# Designing a nanobody against a Polynucleobacter copper-binding protein

Target, the Polynucleobacter copper-binding protein: MKKFVFGILFLITSLSWAAPDWTKAQIVKVEPERHRIVLKHERIQSIDMDAMTMLFDTAPKLNLKGYKAGDQVRFQVKISDGALEVVALEKAP

Starting nanobody, numbered sequentially: EVQLVESGGGVVQPGGSLRLSCVASRITVSERQMAWYRQTPGNQRDWLATIIPDGNTAYADSVKGRFTVSRDNAKNTVYLQMNSLRPEDTALYYCRDDDDDYWGQGTLVTVSS

The predicted pose of the binder on its target:
Amino acid sequence: MKKFVFGILFLITSLSWAAPDWTKAQIVKVEPERHRIVLKHERIQSIDMDAMTMLFDTAPKLNLKGYKAGDQVRFQVKISDGALEVVALEKAP
Amino acid sequence: EVQLVESGGGVVQPGGSLRLSCVASRITVSERQMAWYRQTPGNQRDWLATIIPDGNTAYADSVKGRFTVSRDNAKNTVYLQMNSLRPEDTALYYCRDDDDDYWGQGTLVTVSS
């Protein structure tokens, strides 16, 4: 009979989830009223996107007030109902 | 006024190929973030591919490896090469100028046996 710990580890490794894919970036421009942001970002692993400076639409509920050009941030993108959007944004240390 | 005119849509069998064109006026495509989207009736527009001024590209997982975005700066035109087409690729295809949020009127692609 396999040990209890082995069963737990097997489930954890089988659920080797895509942990939240945070990407570092510097904000180039913020358009809060248009729900848009321009990010000079590092490689986005979740969608295999190379480092570049790109404009992103942001999820409507994401609050962009308090962010400005030059800020160091980390962010997440998702494709939700076909749309590529920034869905999470935080100031980086 | 900016105009984006898509063309190259049509009817094709599964596994076939099409190349879409987006001819732009009053903007220079090489200076813009340009994108392709598609839409089926009753649904939101789905992002497919983006090309940025430095030539880097990004793709949605559903089309990666099958679709290629490119441009011809002398013709002020953005292309979408679509290979290995599937029935679920049937849609109205749009070109977008992401910088100023301009859209073309679309070109219809139908993948059917």
């Amino acid at each position: 009979m396999k040990k209890f710990v082995f069963g737990i580890l097997f489930l954890i490794t089988s659920l080797s989830w895509a942990a939240p894919d945070w990407t570092k970036a510097q904000i180039v421009k913020v358009e809060p009223e248009r729900h848009r942001i321009v990010l000079k970002h590092e490689r986005i692993q979740s969608i295999d996107m190379d480092a570049m400076t790109m404009l992103f639409d942001t999820a409507p509920k994401l609050n962009l007030k308090g962010y400005k050009a030059g800020d160091q941030v980390r962010f997440q993108v998702k494709i939700s109902d076909g749309a590529l959007e920034v869905v999470a944004l935080e100031k980086a240390p | 006024e900016v105009q984006l005119v898509e063309s190259g849509g049509g009817v094709v069998q599964p596994g076939g190929s099409l190349r879409l064109s987006c001819v732009a006026s009053r903007i220079t495509v090489s200076e813009r973030q340009m994108a392709w989207y598609r839409q089926t009736p009753g649904n939101q527009r789905d992002w497919l591919a983006t090309i940025i001024p430095d030539g880097n590209t990004a793709y949605a997982d559903s089309v990666k490896g099958r679709f290629t975005v490119s441009r011809d700066n002398a013709k002020n035109t953005v292309y979408l090469q679509m290979n290995s087409l599937r029935p679920e690729d049937t849609a109205l295809y749009y070109c977008r100028d992401d910088d100023d949020d301009y859209w073309g009127q679309g070109t219809l692609v139908t993948v059917s046996s």

All structures and binding effects here are computed estimates that experiments would need to confirm.

## Q33L and N56G

Are Q33L and N56G predicted to be deleterious to binding?

Yes, relative to the template, meaning the best design so far. CDR1's Gln33 packs against target Met54 and Leu55 and hydrogen-bonds to the Leu55 backbone, while CDR2's Asn56 rests on target Met52. Leucine cannot make that bond and glycine has no side chain, so either could be responsible.

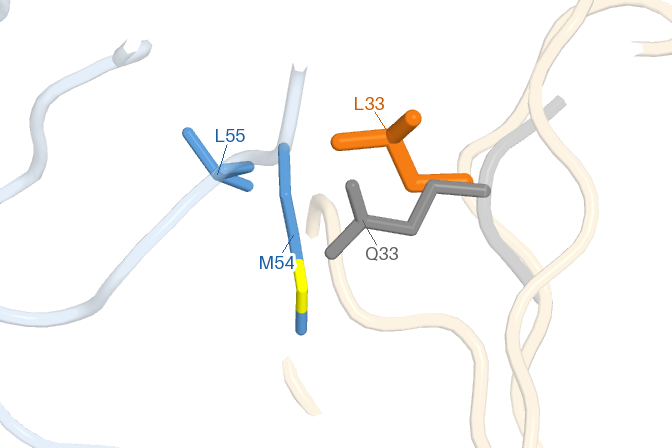
Q33L beside target Met54 and Leu55, with old side chains gray, new ones orange and target residues blue. These views use one predicted model apiece and draw its polar contacts as dashes; the discussion ignores those that don't recur across predictions.

## Q33E and D98S

Would the Q33E/D98S mutant be expected to bind more weakly or more strongly than the template?

More weakly, and it finds no reliable pose. Glutamate keeps Gln33's shape but loses its hydrogen-bond donor, which the target backbone may need. CDR3's Asp98 bonds to target Arg36 through its backbone, so serine's share is unclear.

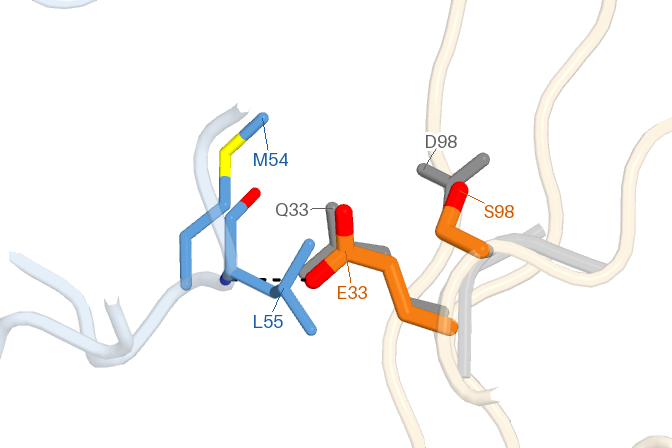
Q33E and D98S with target Met54 and Leu55.

## A58M

Is predicted binding diminished in the A58M mutant?

Yes, diminished. CDR2's Ala58 sits against Met49 in a target loop. Methionine is also hydrophobic but much longer, suggesting that space is limited.

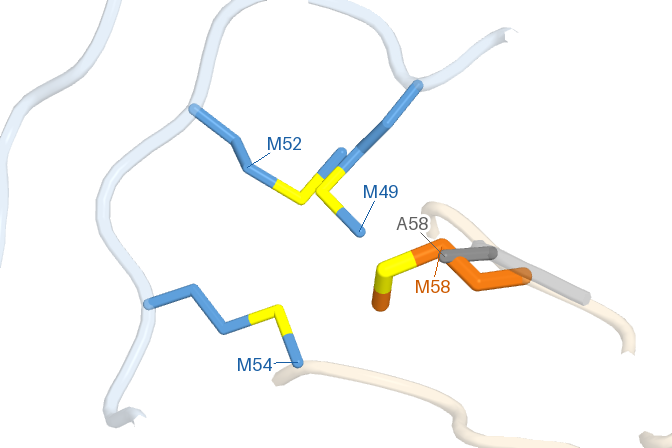
A58M with target Met49, Met52 and Met54.

## D99W

In which direction is D99W predicted to shift affinity?

Neither; it is likely about unchanged. CDR3 residue 99 keeps its backbone hydrogen bond to target Arg36, and the tryptophan adds packing on target Val38 and Leu55. Extra contact brings no evident gain, and the template keeps Asp99.

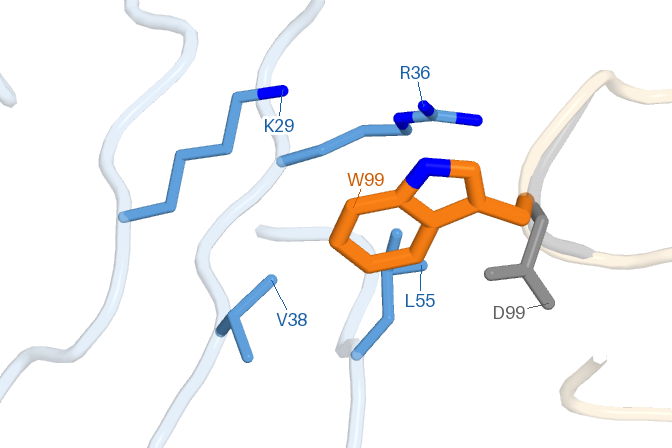
D99W with target Lys29, Arg36, Val38 and Leu55.

## A58R

Is A58R tolerated without loss of predicted affinity?

No, some is lost. Arginine puts a long, charged side chain where alanine meets target Met49. Together with A58M, this suggests that bulk fits poorly here.

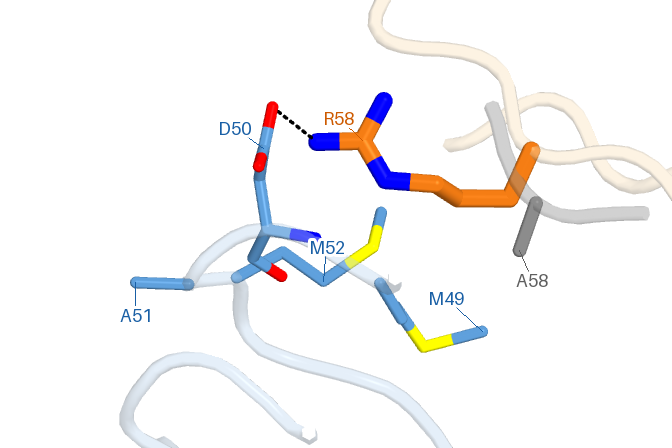
A58R with target Met49, Asp50, Ala51 and Met52.

## I52K and D101E

Are I52K and D101E deleterious to modelled binding?

Yes, deleterious. CDR2's Ile52 packs against target Met52, whereas CDR3's Asp101 only grazes target Arg34 and Arg36. Placing a charge against methionine seems the likelier problem, though neither mutation is tested alone.

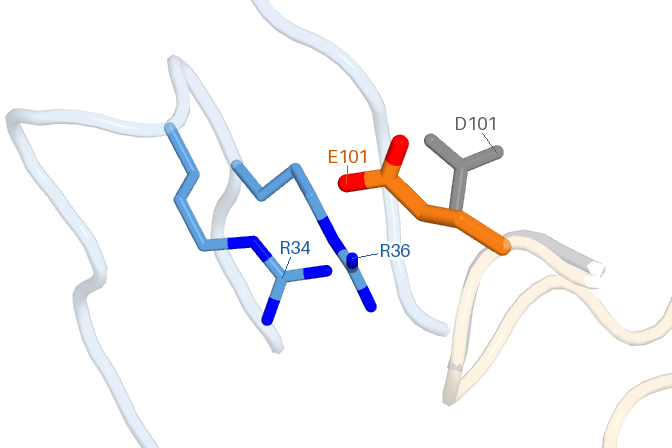
D101E, overlaid on the template's pose, with target Arg34 and Arg36.

## I52L and A58N

Should the I52L/A58N mutant bind more weakly or more strongly?

More weakly, the prediction suggests. Leucine moves the branch point of the side chain facing target Met52, and asparagine adds size and polarity beside target Met49. The result fits a cramped position 58, but either mutation could contribute.

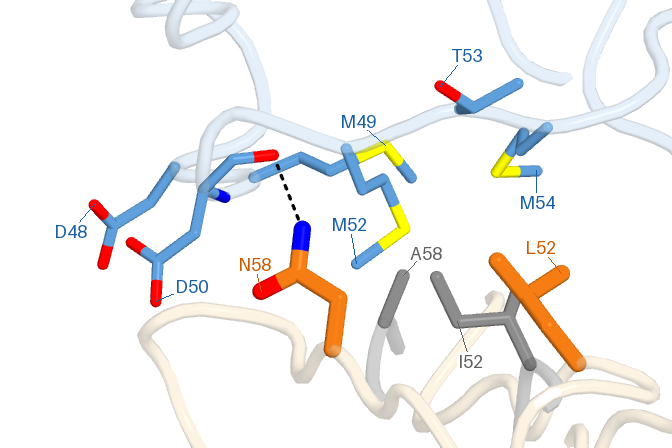
I52L and A58N with target Met49, Met52, Met54 and neighbors.

## R96W and D98E

Is computed binding diminished in the R96W/D98E mutant?

Yes, and its pose is uncertain. CDR3's Arg96 forms a salt bridge with target Asp57, which tryptophan cannot replace. Glutamate at 98 may also reach toward that acidic residue, so this mutant alone cannot separate the effects.

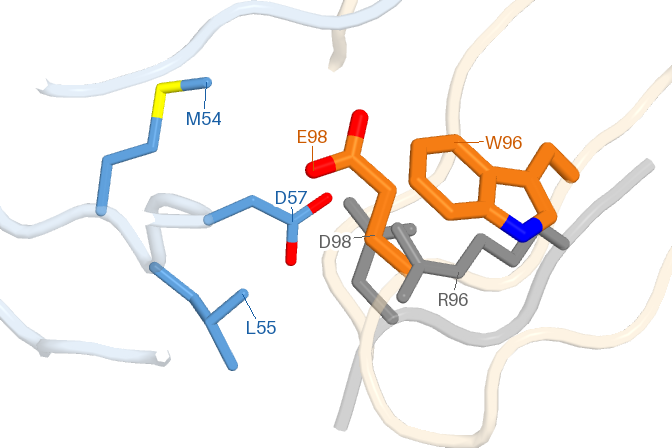
R96W and D98E with target Met54, Leu55 and Asp57.

## N56S and D98E

Which way are N56S and D98E expected to move affinity?

Neither way, so the template stands. Ser56 only brushes target Met52, where asparagine packs. Glu98 keeps the backbone bond to target Arg36 but brings like charge near target Asp57. Its tolerance here points to R96W as the previous mutant's likelier problem.

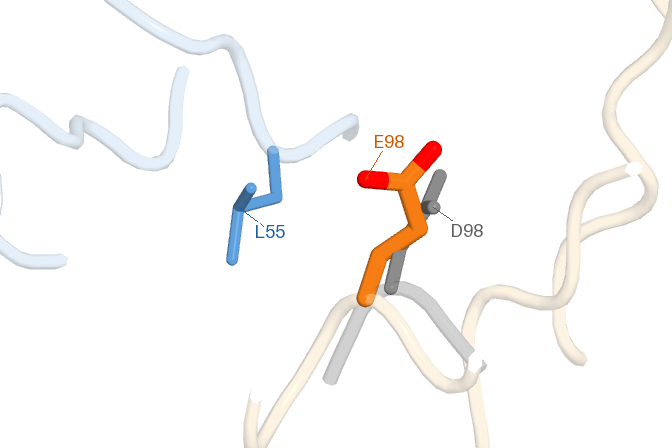
D98E beside target Leu55.

## E31Q and D100R

Are E31Q and D100R tolerated without loss of predicted affinity?

Yes, with affinity about unchanged, and neither is kept. CDR1 residue 31 has no lasting target contact in either form. CDR3's Asp100 skims target Arg34, and arginine skims both Arg34 and Arg36, perhaps too lightly for the charge reversal to matter.

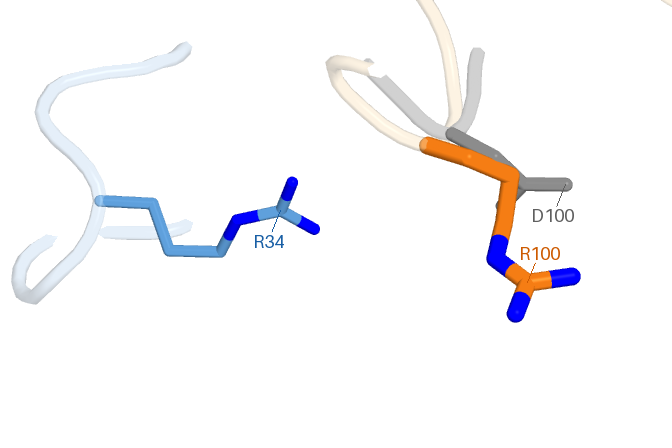
D100R beside target Arg34.

## I52S and D98I

Are I52S and D98I predicted to harm binding?

Yes, they are deleterious. Serine removes the branched side chain lying against target Met52, and isoleucine might distort the CDR3 backbone that bonds to target Arg36. With no dependable pose, both explanations are tentative.

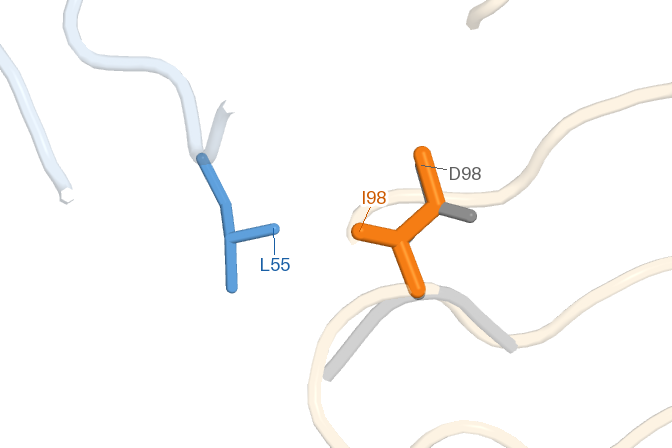
D98I, overlaid on the template's pose, beside target Leu55.

## N56H and D98Q

Would the N56H/D98Q mutant be predicted to bind more weakly or more strongly?

More strongly, and it becomes the template. His56 maintains packing on target Met52. Gln98 keeps the backbone bond to target Arg36 and adds packing on target Leu55, plausibly offering glutamate's reach without repelling target Asp57. Framework Lys64, already bonded to the backbone of target Ile47, gains a bond to that of Asp48. The credit belongs to the pair.

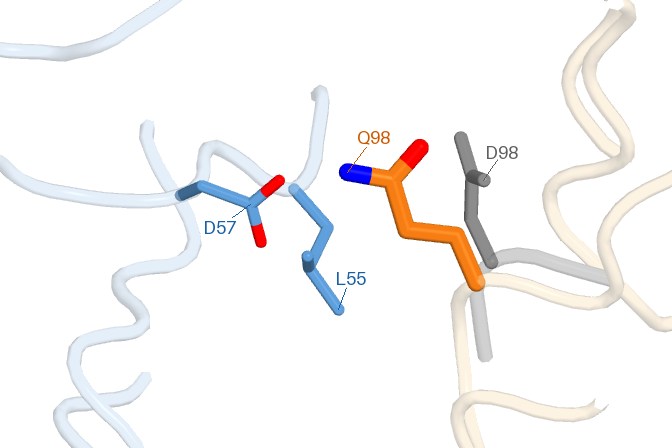
D98Q with target Leu55 and Asp57.

## I52T

Is predicted binding diminished in the I52T mutant?

No; it is greatly enhanced, and this mutant becomes the template. Isoleucine packs on target Met52, yet threonine only grazes Met52 and Thr53. Elsewhere, binder Asp99 gains a backbone hydrogen bond to target Arg34.

The local contacts do not explain so large a gain. Threonine is smaller than isoleucine but, unlike serine, leucine or lysine, shares its beta branch, which may let the nanobody settle better.

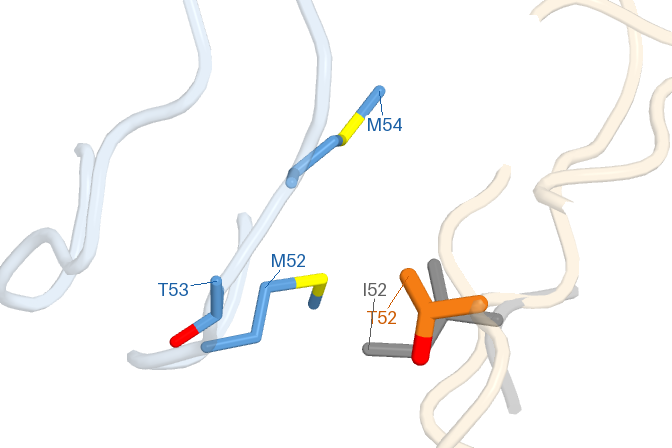
I52T with target Met52, Thr53 and Met54.

## P53I and D54E

In which direction do P53I and D54E shift computed affinity?

Upward, and both join the template. Neither original CDR2 residue contacts the target steadily; afterward Ile53 still does not, and Glu54 just brushes target Thr53. However, binder Thr52 now packs on target Met54, and binder Ala58 on target Met52. The benefit may therefore be indirect, through a repositioned CDR2.

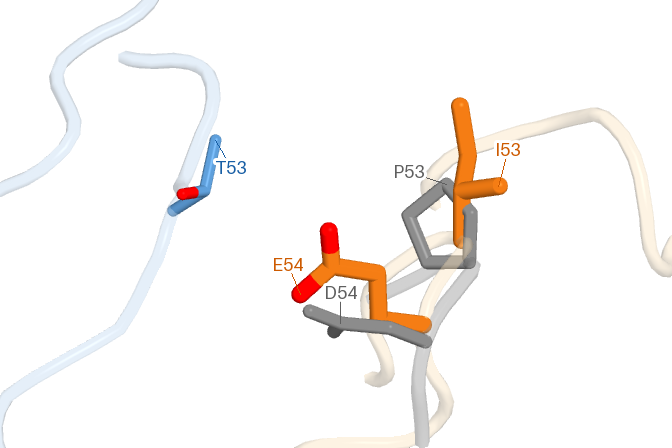
P53I and D54E near target Thr53.

## Q33N and T52Y

Are Q33N and T52Y tolerated without loss of predicted affinity?

No, the loss is large. Asparagine may be too short to keep Gln33's bond to the backbone of target Leu55, and tyrosine may crowd target Met54, where Thr52 fits. Their separate costs are unknown.

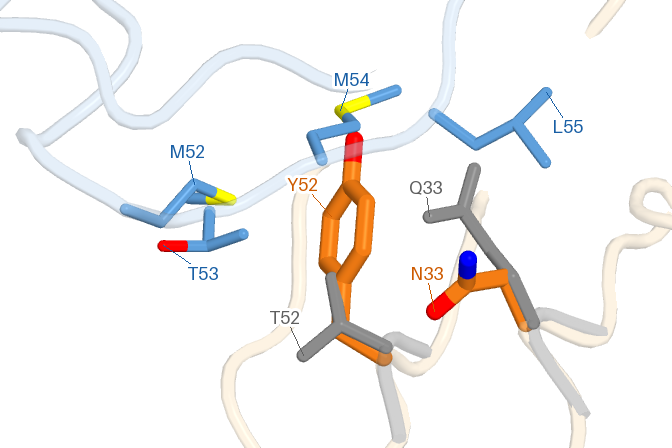
Q33N and T52Y, overlaid on the template's pose, with target Met52 through Leu55.

## D99L and D100G

Are D99L and D100G deleterious to predicted binding?

Yes, deleterious. In this template, Asp99's backbone bonds to target Arg34 and Arg36, and Asp100 forms a salt bridge with Arg34. Leu99 retains only the Arg36 bond, and Gly100 merely grazes Arg36. Losing both links to Arg34 probably explains the drop.

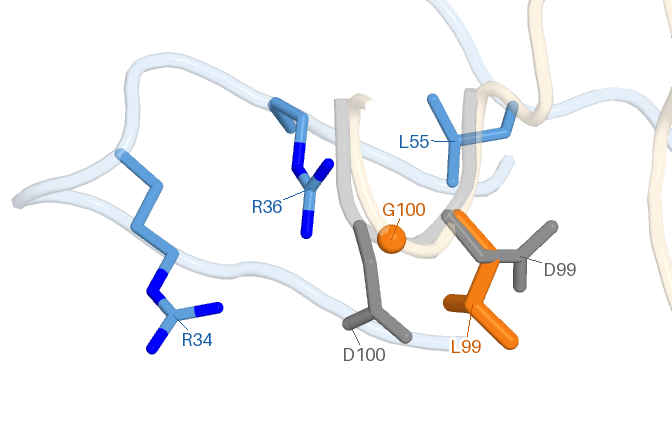
D99L and D100G with target Arg34, Arg36 and Leu55.

## What this target wants from a binder

The best design carries I52T, P53I, D54E, N56H and D98Q, and is predicted to bind far better than the start, with a confidently modelled interface.

Final nanobody: EVQLVESGGGVVQPGGSLRLSCVASRITVSERQMAWYRQTPGNQRDWLATITIEGHTAYADSVKGRFTVSRDNAKNTVYLQMNSLRPEDTALYYCRDQDDDYWGQGTLVTVSS

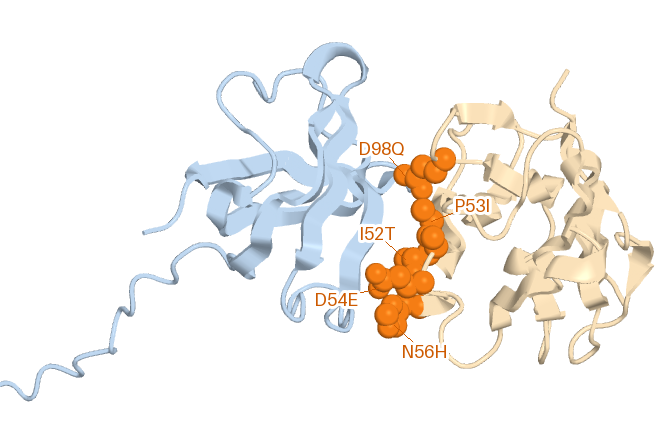
The final complex, with the target pale blue, the nanobody pale orange and its changed side chains as orange spheres.

The predictions favor mostly compact side chains against the target's methionines: Thr50 and Thr52 on Met54, and Ala58 on Met49 and Met52, with the larger His56 also on Met52. The binder's Ile53 and Glu54, as a pair, may support this fit.

Further along that target strand, they favor Gln33 bonding to the Leu55 backbone, neutral Gln98 packing on Leu55, and positive Arg96 pairing with Asp57. The backbones of binder residues 98 and 99 hold target Arg36, while Asp99's backbone and acidic Asp100 engage target Arg34.

The framework contributes too, though it is never mutated: Asp46 and Trp47 meet target Gly82, Trp47 packs on target Leu84, and Lys64 hydrogen-bonds to target Ile47 and Asp48 and forms a salt bridge with the latter.

The predictions argue most directly against enlarging Ala58. Paired mutations also caution against replacing Gln33 or Arg96, putting long or aromatic side chains at 52, and giving up the links to target Arg34.